# Substitutions in a nanobody against a TlpA family protein

The target was a TlpA disulfide reductase family protein from Mycobacteriales, possibly a single domain of it. Every structure and binding outcome here was computed, not measured.

Target sequence: MPTLSGVMARCLGSSQPVDVGAAVAGAPTLLNLWASWCAPCREEMPVLDAYTDTPGAVRVIGVDVRDRPSSAAALVRDLNIGYPSFTDADAVAGALRAPQLLPLSYLVDTDGSVRRLPMQVLRDVDEVTETVAAALGERQRP

Starting nanobody: QVQLVESGGGLVQVGGSLRLSCVVSGSVDGVSLMGWYRQAPGKRREMVADIFSFGTTSYAGSVKGRFTISRDNAKKTSYLQMNNVKPEDTGVYYCRLLGDKDYWGQGTQVTVSS

Structure prediction before any mutation:
């Protein structure tokens, strides 16, 4: 079982690394692995941003990997993304044993358990909501 | 060396508003994330809101749309504006600062009454 405790990454806009396990504690968190050069990631990020505005949404934090922090910051600004990201965060992808594909999303539950979401671009807020609910062990119920 | 001091807690009526403040004193090497957590009796401490150095924010789903976190870097202060409070918002609210280390305040009580 992957663990994020002791895994260091910088928050976008900061030079100070933080413990990612500590940063995601206290609430279920969707970690979205992305890069500024990743075209499908750029399509998905506004959808994730809109998802964060829905009542009951889990916390969303991006994980910028294999990228330059300046390029990552520029994309977040250009897309007007309101949720936070880690940048220079390849150590997080390593700890998750992430495949070399982007985008990828992982759900970290409050007990520290980690689950990778299906490897597909999330196309709208309803799809994000349904996918997160399934990963938390909640299924669509009649 | 580093202290986080919360203020602004107290009694508030259902549907009312309250503003919590947290002042950081001492020397801290970089402030990447400031946050507010809360704990009700018999429950685990839960995240309420986080604000990152870039100004991006995250909220617990139960408070989204009702609570707003902000920070004033010049004053080394974070704020939690609590609007339209509900009985389930009752608890001890802790200020948190995550940087080179993980710092916590002593907590301030918020009690929501009908």
């Amino acid at each position: 079982m992957p663990t994020l405790s002791g895994v260091m990454a910088r928050c976008l806009g900061s030079s100070q690394p933080v413990d990612v396990g500590a940063a995601v504690a206290g609430a279920p968190t969707l970690l979205n692995l992305w890069a500024s050069w990743c075209a499908p990631c750029r399509e998905e990020m506004p959808v994730l941003d809109a998802y964060t505005d829905t009542p009951g949404a889990v916390r969303v934090i991006g994980v910028d990997v294999r990228d330059r922090p300046s390029s990552a910051a520029a994309l977040v600004r250009d897309l007007n993304i309101g949720y936070p990201s880690f940048t220079d965060a390849d150590a997080v992808a390593g700890a998750l044993r992430a495949p070399q594909l982007l985008p990828l999303s992982y759900l970290v539950d409050t007990d520290g358990s980690v689950r990778r979401l299906p490897m597909q671009v999330l196309r709208d807020v309803d799809e994000v909501t349904e996918t997160v609910a399934a990963a938390l062990g909640e299924r669509q119920r009649p | 060396q580093v202290q986080l001091v919360e203020s602004g807690g107290g009694l508030v009526q259902v549907g009312g508003s309250l503003r919590l403040s947290c002042v950081v004193s001492g020397s801290v090497d970089g402030v990447s994330l400031m946050g507010w957590y809360r704990q009700a009796p018999g429950k685990r401490r839960e995240m309420v809101a986080d604000i990152f150095s870039f100004g991006t924010t995250s909220y617990a789903g139960s408070v989204k749309g009702r609570f707003t976190i902000s920070r004033d870097n010049a004053k080394k202060t974070s704020y939690l504006q609590m609007n339209n409070v509900k009985p389930e918002d009752t608890g001890v609210y802790y200020c948190r600062l995550l940087g080179d280390k993980d710092y916590w305040g002593q907590g301030t009580q918020v009690t929501v009454s009908s």

Numbering runs sequentially along each chain and follows no antibody scheme.

The starting design, the first lead, used all three CDRs and its framework. In CDR1, S32 hydrogen-bonded to target S14 and Q16. In CDR2, D50 formed a salt bridge with target R59, while F52 and T56 lay against target P84. In CDR3, R96 and L98 met the helix bearing target A22 and A23. Framework Y37 and M47 engaged the backbone at target A25 and G26.

## G to Q at position 30, T to Y at 56, G to W at 99

The bottom line was much poorer predicted binding, with no reliable pose. T56 had rested on target G82, Y83 and P84, and both glycines had grazed target Q16. Added bulk may have crowded the interface, but no single substitution could be blamed.

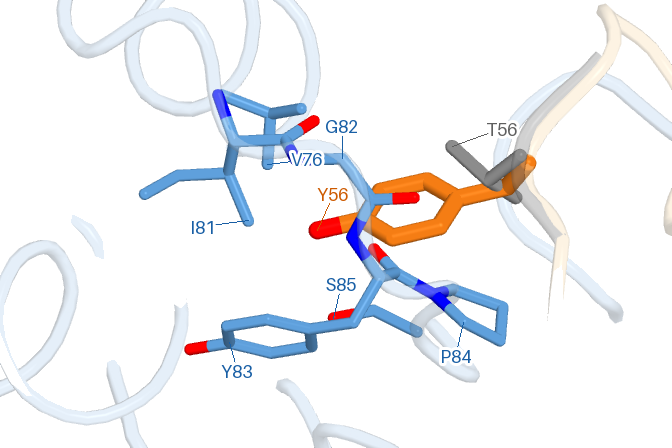
T to Y at 56, overlaid on the earlier pose near target G82 to P84, with the old side chain gray, the new orange and the target blue. Dashes in these pictures mark polar contacts in a single prediction; the text goes by what most predictions agree on, which may be fewer bonds.

## L to E at position 33, D to Y at 50, S to T at 58

This variant's predicted affinity came out far behind the current lead's, and its placement was uncertain. L33 had lacked a lasting contact, whereas D50 and S58 both met target R59. Losing the aspartate's charge was a plausible cause.

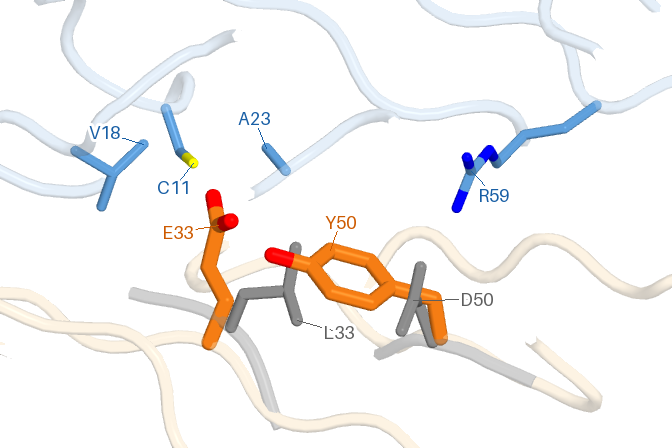
D to Y at 50 and L to E at 33, overlaid on the earlier pose near target A23 and R59.

## S to H at position 32, G to T at 99, D to T at 100

These substitutions were a large loss for predicted binding and left no dependable pose. G99 and D100 had only brushed the target, so disturbing S32's hydrogen bonds may have mattered, though this was not isolated.

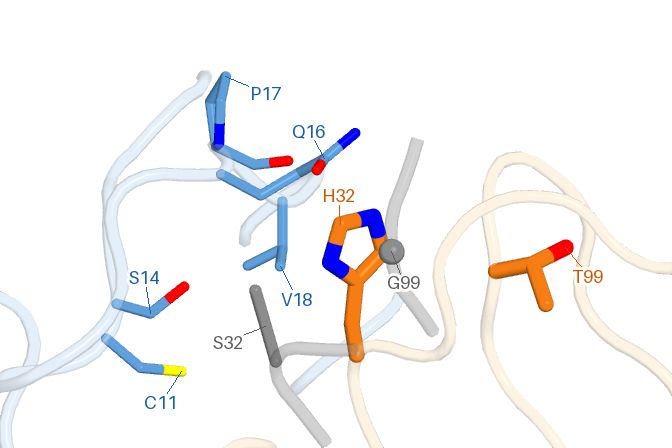
S to H at 32 and G to T at 99, near target C11, S14 and Q16.

## D to F at position 29, D to P at 50, T to V at 56

The variant lost much of its predicted affinity and found no convincing position. D29 had skimmed target Q16, and T56 had lain on target G82 to P84. Proline at 50 removed the charge facing target R59 and may also have distorted the backbone.

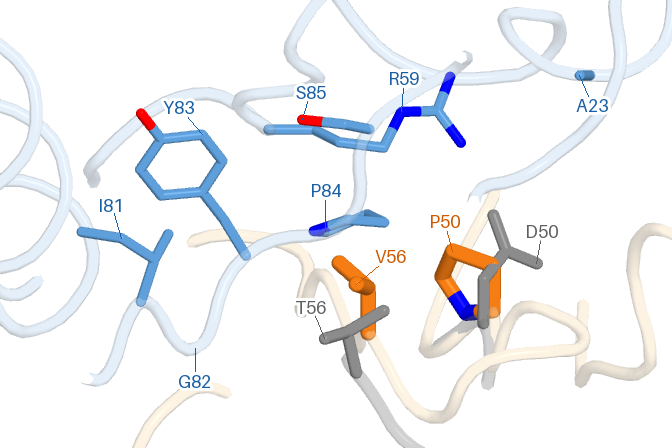
T to V at 56 and D to P at 50, overlaid on the earlier pose near target R59 and P84.

## S to A at position 58

Versus the current lead, this variant was predicted to bind better, and it replaced that lead. Both serine and alanine lay against target R59, so the contacts did not explain the gain. Perhaps a nonpolar side chain better suited the arginine's hydrocarbon stem.

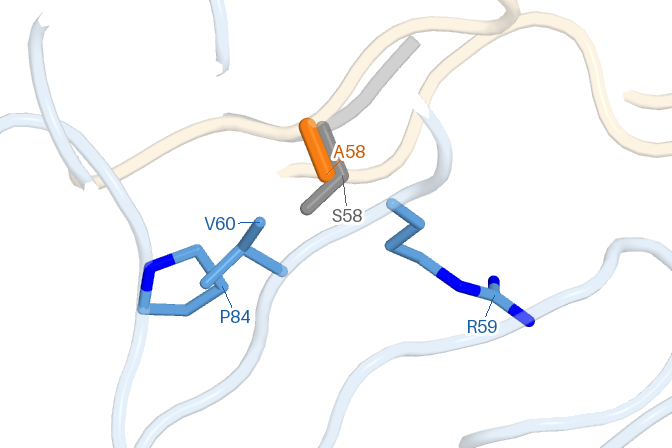
S to A at 58, beside target R59, V60 and P84.

## D to S at position 29, S to F at 32

The upshot was much poorer predicted binding. Position 29 lost its faint touch on target Q16, and F32 gave up serine's hydrogen bonds to lean on target V18. The binder shifted, and M47 lost its backbone bond to target G26.

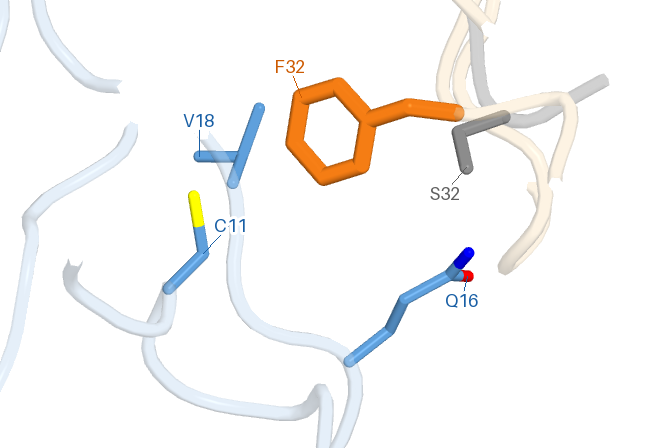
S to F at 32 near target C11, Q16 and V18, with the old binder overlaid on the new pose.

## L to I at position 98

In predicted affinity, this variant fell far behind. Leucine had covered target V18, A22 and A23, but isoleucine missed A23. Branching nearer the backbone apparently fitted this hydrophobic patch poorly.

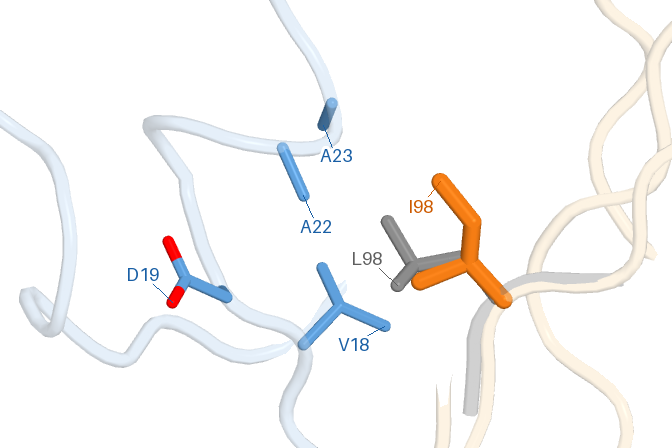
L to I at 98, beside target V18, A22 and A23.

## S to F at position 32, L to F at 33

This pair was a heavy loss for predicted binding. F32 traded hydrogen bonds for nonpolar contact with target C11, P84 and F86, while F33 only grazed target A23 and R59. The pose shifted, bringing the binder's R96 near target R59, a possible source of repulsion.

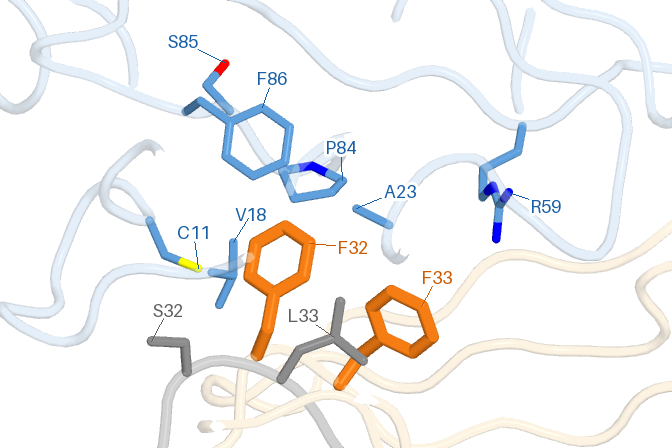
S to F at 32 and L to F at 33, near target C11, R59, P84 and F86.

## S to F at position 32, T to I at 57, G to S at 99

The variant lost predicted affinity. In a shifted pose, F32 reached target C11, V18, A23 and F86, and S99 stayed peripheral. Position 57 lost its backbone hydrogen bond to target G82, which, along with serine's lost bonds, may have outweighed the new packing.

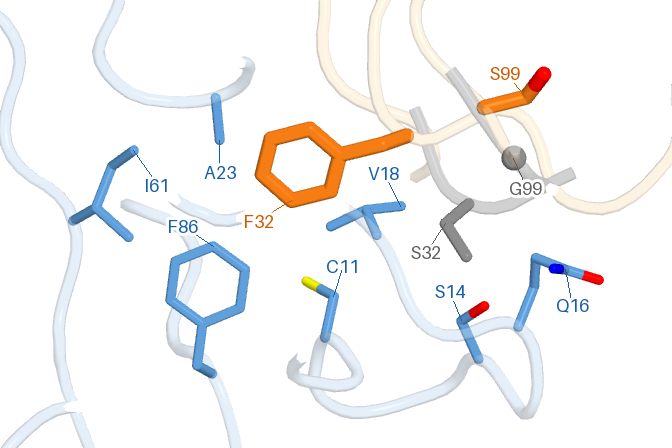
S to F at 32 and G to S at 99, near target C11, V18, A23 and F86.

## S to F at position 32, F to G at 54, T to K at 56

Against the current lead, this variant was expected to bind better, and all three substitutions were carried forward. The pose shifted, and F32 nestled among target C11, V18, A23, I61, P84 and F86. Glycine at 54 gave up the contacts with target L12 and G13. K56 still lay on target G82 and Y83, but added salt bridges to target D49 and D53 and a hydrogen bond to target T52.

Since F32 had also appeared in losing variants, its value probably depended on its companions.

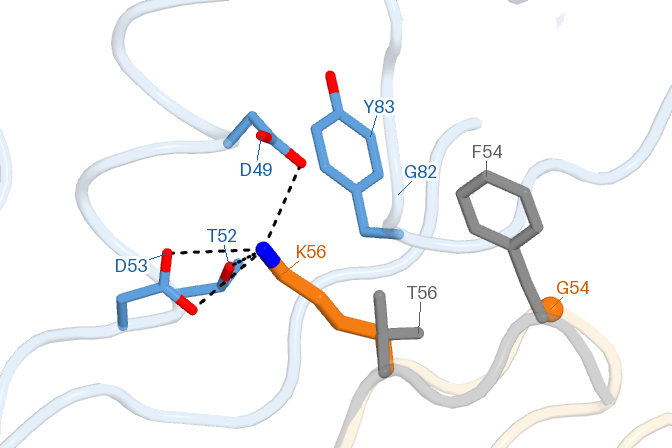
T to K at 56 and F to G at 54, near target D49, T52 and D53, with the old binder overlaid on the new pose.

## D to S at position 29, K to T at 56, A to S at 58

The net result was poorer predicted binding. Positions 29 and 58 kept their contacts, but T56 exchanged lysine's salt bridges for a hydrogen bond to the backbone of target G82. Both reversions may have contributed, since alanine had already outperformed serine at 58.

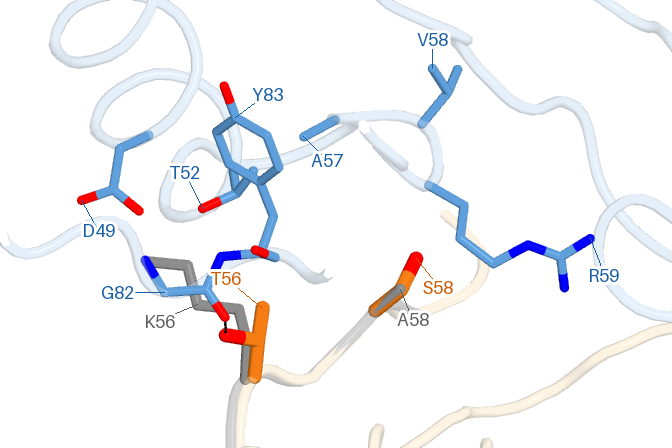
K to T at 56 and A to S at 58, near target D49, R59 and G82.

## R to Y at position 96

Predicted affinity came out behind the current lead's. Arginine had hydrogen-bonded to the backbone of target A22, which tyrosine scarcely reached, and the bond from Y37 to target R59 also disappeared. Removing the like charge near R59 apparently did not compensate.

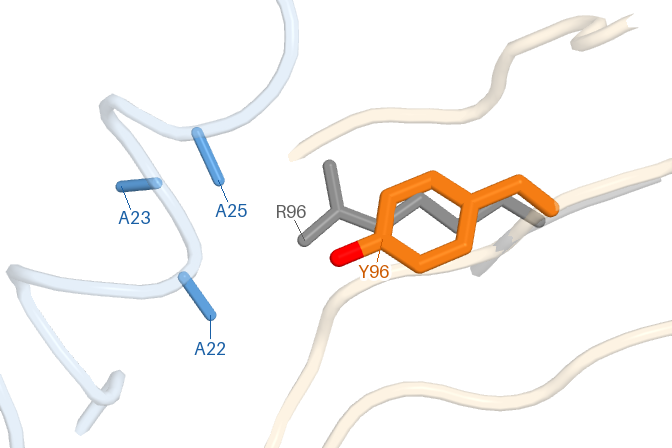
R to Y at 96, near target A22, A23 and A25.

## R to F at position 96

This substitution was a large loss for predicted binding. Phenylalanine held no lasting contact, and Y37 switched from target R59 to the backbone of target A25. Both aromatic replacements suggested that arginine's reach and hydrogen bonding mattered here.

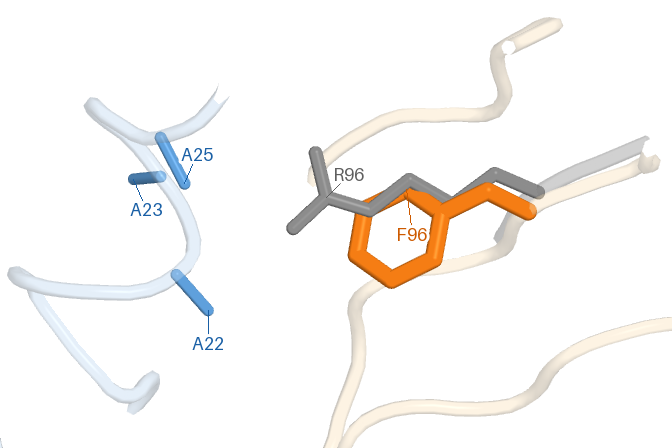
R to F at 96, near target A22, A23 and A25.

## D to Y at position 29, D to W at 50, L to I at 98

The variant shed much of its predicted affinity and had no trustworthy pose. Besides altering the marginal D29, it removed the salt bridge to target R59 and included an isoleucine that had already fared badly alone.

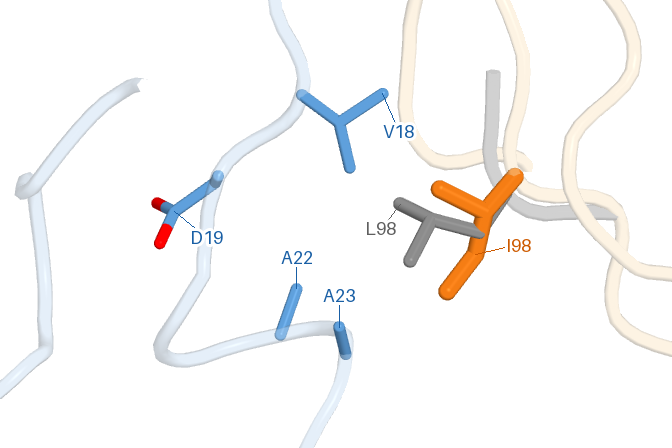
L to I at 98, overlaid on the earlier pose near target V18, A22 and A23.

## G to W at position 30

Versus the current lead, this variant was predicted to bind about equally well, and it was not kept. Glycine had grazed target S14 and Q16, whereas tryptophan lay on target Q16 and P17. Extra contact at this edge seemed to add little.

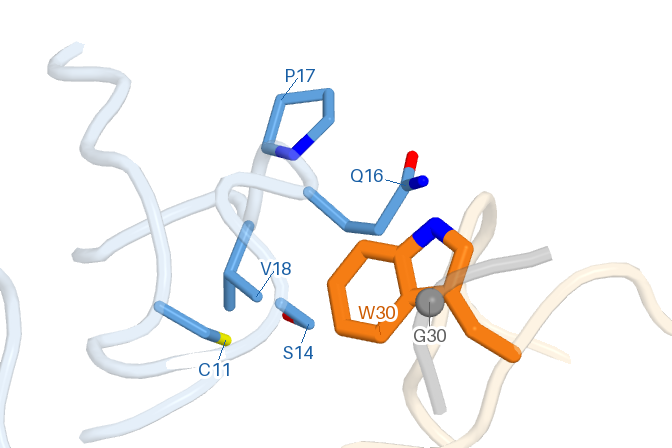
G to W at 30, beside target S14, Q16 and P17.

## A to F at position 58, G to S at 99

The bottom line was improved predicted binding, and both substitutions were kept. Alanine had met only target R59, but F58 spread across target T52, V58, R59 and V60. S99 remained marginal, making the ring the likelier contributor, though it was not tested alone. The gain came despite K56 losing target D49 and F32 losing target I61 and P84.

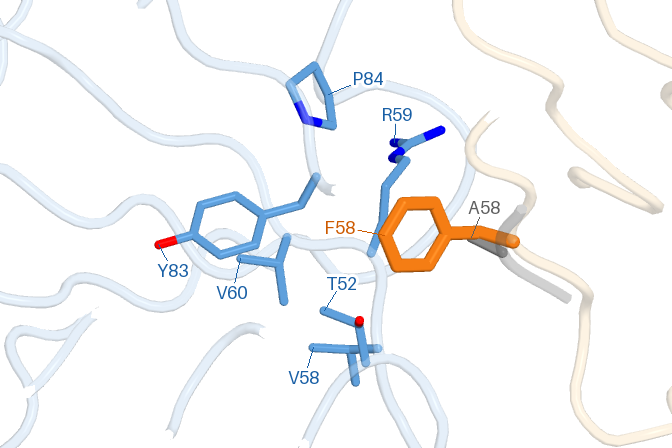
A to F at 58, beside target T52, V58, R59 and V60.

## The final design and what the target wants

That variant was the best overall, predicted to bind far better than the start, with a confidently modelled interface. It carried F32, G54, K56, F58 and S99.

Final sequence: QVQLVESGGGLVQVGGSLRLSCVVSGSVDGVFLMGWYRQAPGKRREMVADIFSGGKTFYAGSVKGRFTISRDNAKKTSYLQMNNVKPEDTGVYYCRLLSDKDYWGQGTQVTVSS

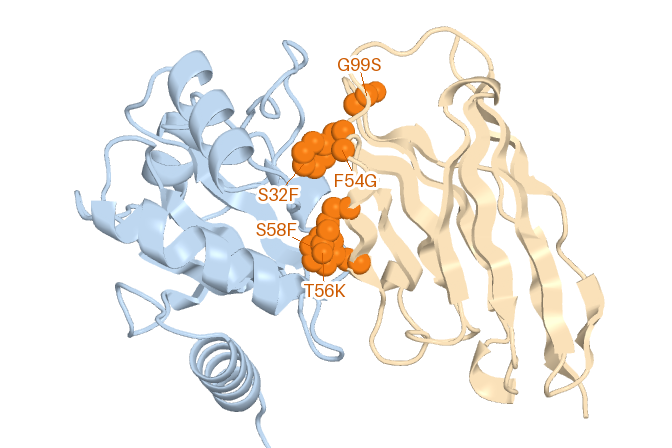
The final complex, with the target pale blue, the binder pale orange and side chains that differ from the start as orange spheres.

The predictions favored a binder built around target R59, with aspartate at 50 pairing with its charge, Y37 hydrogen-bonding to it, and M47, F52 and F58 enclosing it. They favored lysine at 56 facing target D53, arginine at 96 for the backbone of target A22, and leucine at 98 over target A22 and A23. Phenylalanine at 32 suited the hydrophobic patch around target C11, V18 and F86, but came out ahead only alongside G54 and K56.

They disfavored aromatics at 96, isoleucine at 98 and serine at 58, and gave no reward for bulk at 30. Every variant that replaced D50 lacked a reliable pose, although each carried other substitutions too.